The starting design is a 68-residue minibinder that sets three strands, their loops and a helix against a mostly loop-built surface of its target, a phosphatidic acid phosphatase type 2/haloperoxidase domain-containing protein from Actinomycetes. All structures and binding changes described here are computed, not measured.

Target sequence: MSSISKLNDAESHVLQAIQDVAFDAPGVVPTARGLSHFGEHALGWMALSALAAGIDKPRRRQWAGVGVAAFGAHAASVVIKRVVQRRRPDYSYVRVGVKTPSRLSFPSSHSTSTTAFLVAAARVTGNRSFWLGVPVMMASRMVLGVHYPSDTAVGALLGATTAQVVSRLERKTA

Starting design: DKLEVYTYYYDEDDDDYYVESRFAGKVYYAQNWETGIKTLLRVFKNDPDFLKQYKKFDPKDIKKFKAQ

This is the structural model for those sequences.
Amino acid sequence: MSSISKLNDAESHVLQAIQDVAFDAPGVVPTARGLSHFGEHALGWMALSALAAGIDKPRRRQWAGVGVAAFGAHAASVVIKRVVQRRRPDYSYVRVGVKTPSRLSFPSSHSTSTTAFLVAAARVTGNRSFWLGVPVMMASRMVLGVHYPSDTAVGALLGATTAQVVSRLERKTA
Amino acid sequence: DKLEVYTYYYDEDDDDYYVESRFAGKVYYAQNWETGIKTLLRVFKNDPDFLKQYKKFDPKDIKKFKAQ
Repeated sequence: MSSISKLNDAESHVLQAIQDVAFDAPGVVPTARGLSHFGEHALGWMALSALAAGIDKPRRRQWAGVGVAAFGAHAASVVIKRVVQRRRPDYSYVRVGVKTPSRLSFPSSHSTSTTAFLVAAARVTGNRSFWLGVPVMMASRMVLGVHYPSDTAVGALLGATTAQVVSRLERKTA
Repeated sequence: DKLEVYTYYYDEDDDDYYVESRFAGKVYYAQNWETGIKTLLRVFKNDPDFLKQYKKFDPKDIKKFKAQ
């Protein structure tokens, strides 16, 4: 058994433990499914960024940067998925609560684009409460059984990094 | 209550079909039909009606190409 296979088995037991507590709790799976649909391909986050740019015109350039961060984070995650080729959890003791468009697990594109949006939005608004959405999105992927914990953690780090890079580039061109 | 399995996605790399498995209002997804019905088995392990259908399940009864 390879080191990667041992890691996958260990992480799948973490998913099982999370699901034993949360999967049947009222509202949890429906909410996680909603977050999954909203964050698919980063489209919900980019749409929110565009809406904010239209409403908050004095900061429209900063909100465009938020959208760029979400899109760039998503794109980066797709590239890494193609290189790493980690398969999603496929165990009978891990329930999967939503359809997925591909087999590729690492890193979580939802965690990546969502974190990029939330970190960037926190910076534009000065409201650090946006950061609370990061563990919420990560947990939603694990409850749905579609990602290992490490997929979501690395995705969050990649998303935060992308937001930082876009913010620095925006400041240099301002 | 009927044990139903639908394919919904063809994985060209593995020459295999992702499935949606259903029983008694529970819907789960899996990368193959065996994992799908085993997931249901863990939930319905004490349901005699499910167990009868599980033991008799024939892959020929998989309903193909459910639209996305």

On the binder's third strand, Tyr29 forms a backbone hydrogen bond with target Val96 and lies along the stretch from Val96 to Lys99. The binder's helix rests against target Asp90 to Tyr93 and Arg95. Binder Asp13, Asp14 and Lys26 form salt bridges with target Arg103, Arg87 and Asp24, respectively. Each mutant is built on and compared with the best design so far, called the reference.

The first mutant combines V27I, K38L and R42K. Binder Val27 grazes target Arg33 and Val96, Lys38 grazes target Ser92, and Arg42 rests on target Ser92 and Tyr93. With these mutations, predicted binding is far down on the reference. No reliable pose emerges, so contacts cannot explain the loss.

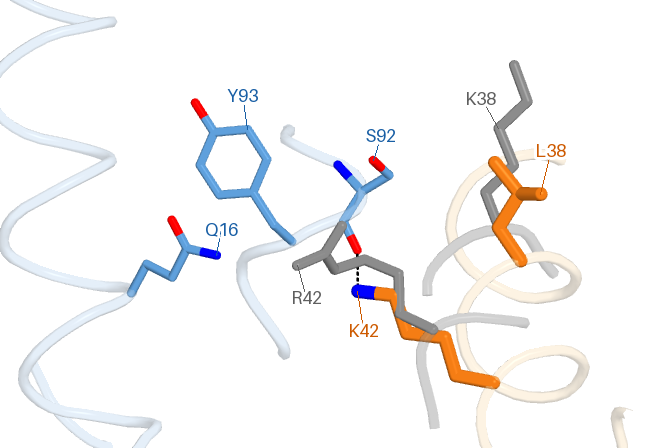
R42K and K38L near target Gln16, Ser92 and Tyr93, with old side chains gray, new ones orange and target residues blue. Each close-up shows one of several predicted models, with close polar atoms joined by dashes; the text counts only contacts that most of the models share.

The next mutant carries E20Y, Y28F and K38L. Binder Glu20 and Lys38 lightly touch target Lys99 and Ser92, respectively, while Tyr28 lies against target Phe23 and Arg95. The binding outlook is strongly negative. The binder cannot be placed with confidence. Both mutants so far share K38L, but neither isolates it.

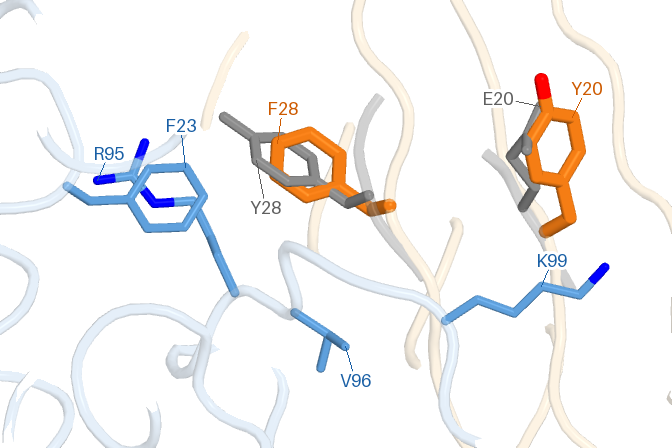
Y28F and E20Y with target Phe23, Arg95, Val96 and Lys99.

A30S adds a hydroxyl to a third-strand alanine that has no steady target contact. Its computed binding is much stronger than that of the reference, and it becomes the new reference. Ser30 only brushes target Asp90, while binder Asp16 gains a salt bridge with target Arg103. A small polar group may suit the acidic neighbour, although so light a contact hardly explains the size of the gain.

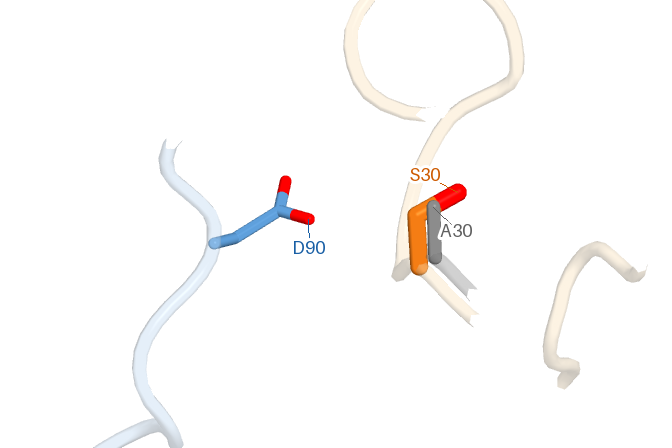
A30S beside target Asp90.

V43I enlarges a helix residue that just reaches target Arg95. As a variant of the reference, it is predicted to bind about equally well, and Val43 stays. Ile43 sits more fully against target Arg95, and binder Gln31 gains contact with target Arg103, but the added packing appears to count for little.

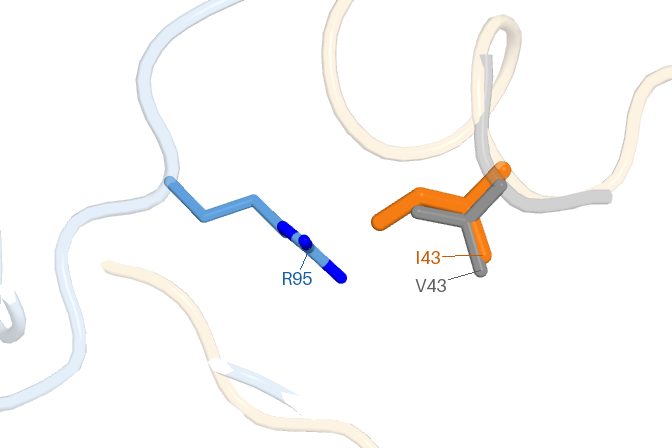
V43I beside target Arg95.

F23Y, V27T and Q31F come together. Binder Phe23 has no steady target contact, Val27 grazes target Arg33 and Val96, and the loop residue Gln31 meets target Asp90 through packing and a backbone hydrogen bond. The mutations yield a tighter predicted binder, and all three carry forward. Tyr23 and Thr27 contact the target as little as their predecessors, whereas Phe31 lies against target Arg88, Asp90 and Arg103. Hydrogen bonding to the target backbone at Thr100 and Pro101 now comes from binder Tyr8 and Tyr9, as Tyr10 lets go. Aromatic rings pair well with arginine, making Phe31 a plausible contributor, though this mutant does not isolate it.

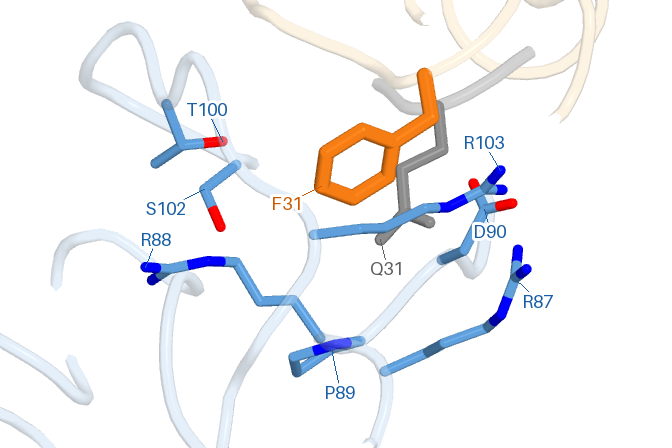
Q31F among target residues including Arg88, Asp90 and Arg103.

Y28I replaces the third-strand ring that lies against target Phe23 and Arg95. Set against the reference, the mutant is a far weaker predicted binder. Ile28 merely brushes target Val96, and the salt bridge from binder Lys26 to target Asp24 is among the contacts lost. A shorter, branched side chain probably cannot span the surface that the ring covers.

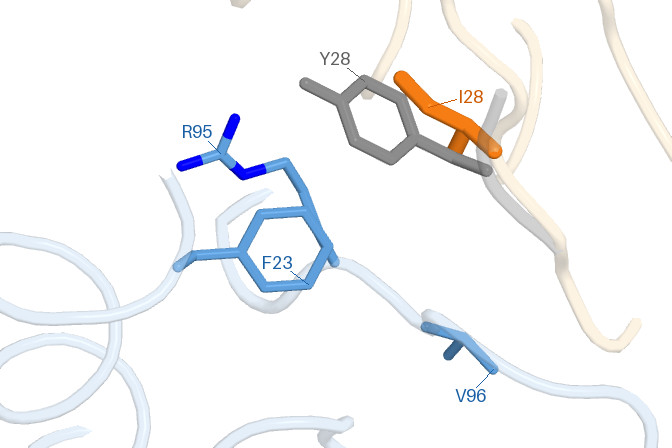
Y28I with target Phe23, Arg95 and Val96.

F31T puts a small polar residue in place of the ring contacting target Arg88, Asp90 and Arg103. Modelled binding falls far below the reference. No dependable pose is found, but the loss supports the inference that the ring matters.

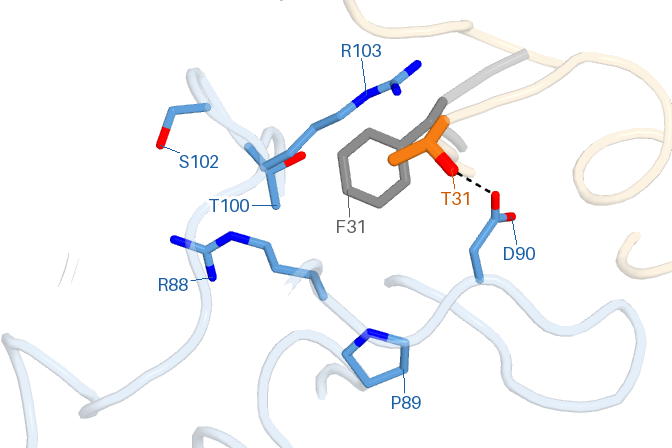
F31T with target residues including Arg88, Asp90 and Arg103.

F31H exchanges the same phenyl ring for a smaller, more polar one. The binding outlook is likely negative, though less so than with threonine. His31 keeps contact with target Arg103 and makes a backbone hydrogen bond to Asp90, but no longer packs against Arg88 or Asp90. Binder Tyr10 again replaces Tyr8 and Tyr9 in bonding to the target backbone. Histidine seems to supply only part of the broad, nonpolar face this site favors.

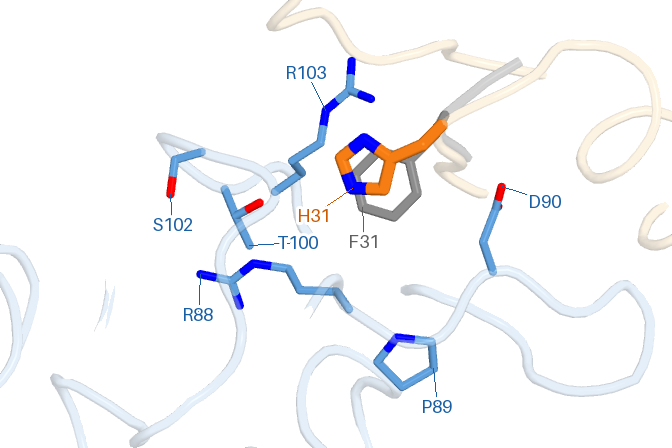
F31H with target residues including Arg88, Asp90 and Arg103.

Y18H alters a second-strand tyrosine resting on target Pro101. Its predicted binding is weaker than that of the reference. His18 makes no steady target contact, and binder Tyr8 and Tyr9 lose their hydrogen bonds to target Thr100 and Pro101. Tyrosine packing against proline may help hold this part of the sheet on the target loop.

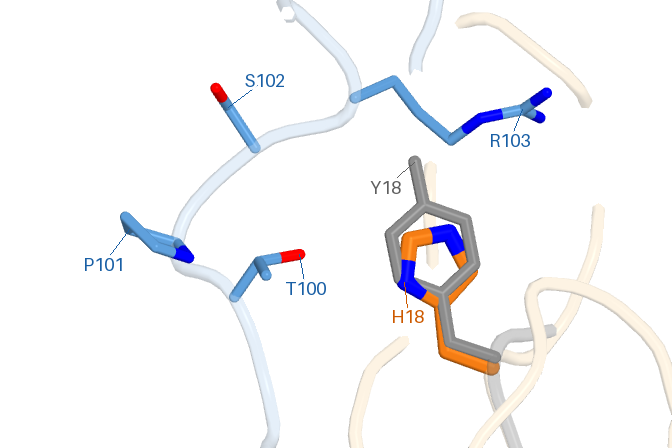
Y18H near target Thr100, Pro101, Ser102 and Arg103.

E20I removes a second-strand carboxylate that only grazes target Lys99. The mutation is computed to yield a much looser binder. Ile20 has no lasting target contact, and binder Tyr8 gives way to Tyr18 against target Lys99. Glutamate probably offers useful attraction to the lysine even without close contact, which would also fit the earlier mutant containing E20Y.

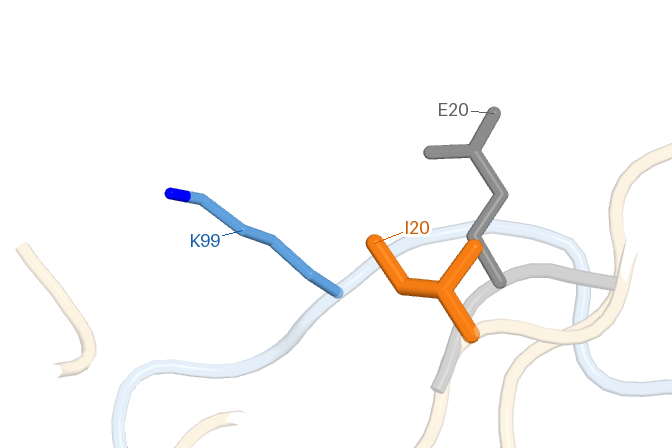
E20I near target Lys99.

T39V swaps a hydroxyl for a methyl on the helix, where Thr39 touches target Ser92 and Arg95 and hydrogen-bonds to the Ser92 backbone. Set against the reference, the mutant is a stronger predicted binder and takes its place. Val39 keeps both packing contacts without the hydrogen bond. Binder Glu20 gains a salt bridge with target Lys99, Thr27 a backbone hydrogen bond to target Arg33, and Thr35 packing against target Asp90, while Tyr8 loses its bond to target Thr100. Shape may matter more than polarity here, with valine letting the interface settle differently.

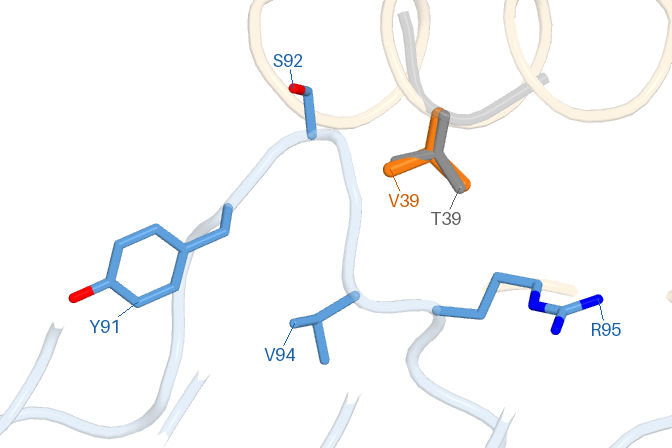
T39V with target Tyr91, Ser92, Val94 and Arg95.

Another mutant combines D14E, Y18L and Y29H. Binder Asp14 forms salt bridges with target Arg87 and Arg103, Tyr18 rests on target Pro101, and Tyr29 lines target Val96 to Lys99. As a variant of the reference, it is expected to bind far more weakly. Its pose is too uncertain to read, and the loss cannot be assigned to any one mutation.

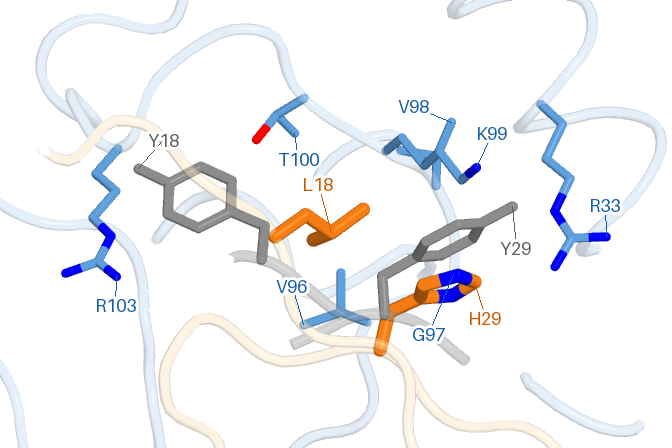
Y29H and Y18L with target residues including Val96 to Thr100 and Arg103.

K38Y places a ring on the helix where lysine leans against target Ser92. Predicted binding drops far below the reference. No trustworthy pose remains to show why. Together with both K38L mutants, this suggests that the lysine's charge or flexibility matters more than its modest contact implies.

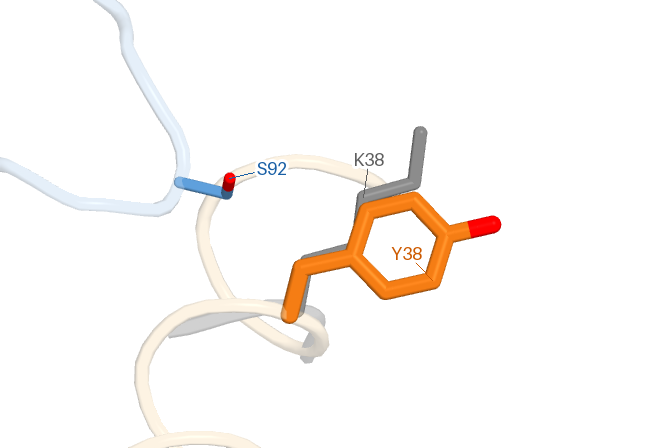
K38Y beside target Ser92.

Y8I changes the first-strand tyrosine that lies against target Lys99. The binding outlook is strongly negative. The mutant has no reliable placement on the target. One possible reason is that isoleucine lacks the flat face a ring offers to a long lysine side chain.

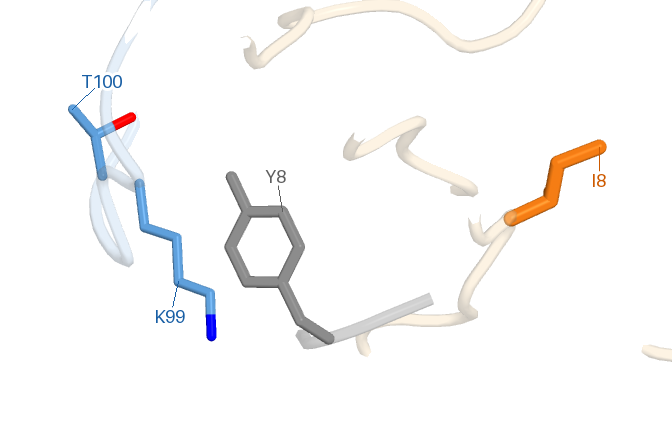
Y8I, laid onto the reference pose, with target Lys99 and Thr100.

Y29I replaces the tyrosine that pairs with the backbone of target Val96 and covers Val96 to Lys99. Its modelled binding is much weaker than that of the reference. Ile29 packs only against target Val96, the backbone pairing disappears and the pose shifts. Binder Asp14 and Lys26 lose their salt bridges with target Arg87 and Asp24. The large ring probably keeps the strand aligned, consistent with the earlier mutant containing Y29H.

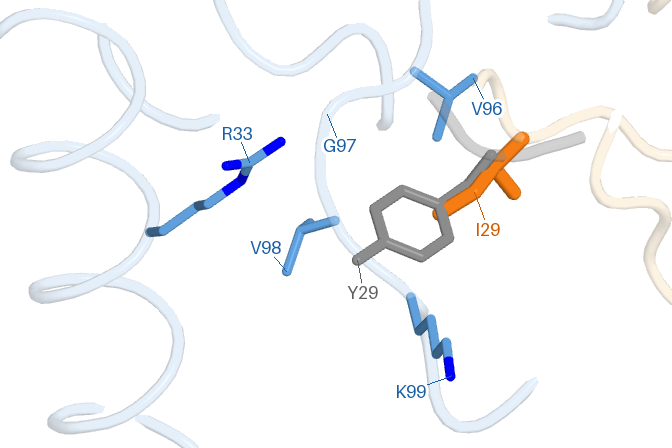
Y29I with target Arg33 and Val96 to Lys99.

The best design overall carries F23Y, V27T, A30S, Q31F and T39V. Its interface is modelled with confidence, and its predicted binding is far better than that of the starting design.

Final design: DKLEVYTYYYDEDDDDYYVESRYAGKTYYSFNWETGIKVLLRVFKNDPDFLKQYKKFDPKDIKKFKAQ

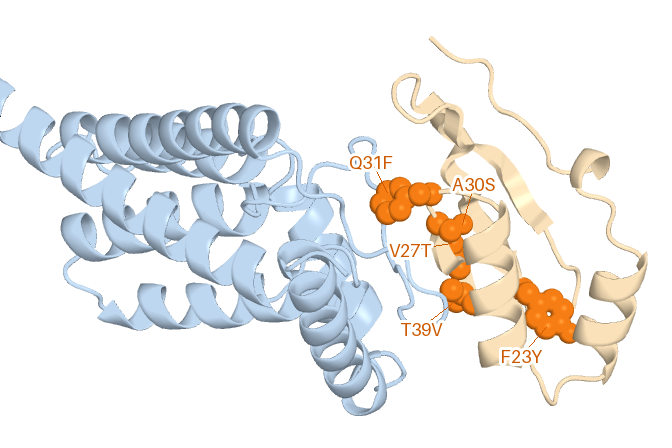
The final complex, with the target pale blue, the binder pale orange and side chains that differ from the start as orange spheres.

For this target, the predictions favor a binder that lays large aromatic side chains along the loop from Arg87 to Arg103. Binder Tyr29 covers target Val96 to Lys99, Tyr28 meets target Phe23 and Arg95, Phe31 meets target Arg88, Asp90 and Arg103, and Tyr8 and Tyr18 rest on target Lys99 and Pro101. Complementary charges surround these rings, with binder Asp14 and Asp16 facing the target arginines, Glu20 facing target Lys99 and Lys26 facing target Asp24, although only Glu20 is tested alone. The predictions also favor serine at binder position 30, lysine at 38 and valine at 39, while position 43 accepts valine or isoleucine. They disfavor trading the interface rings for branched side chains or histidine, and replacing the charges at positions 20 and 38 with bulky neutral residues.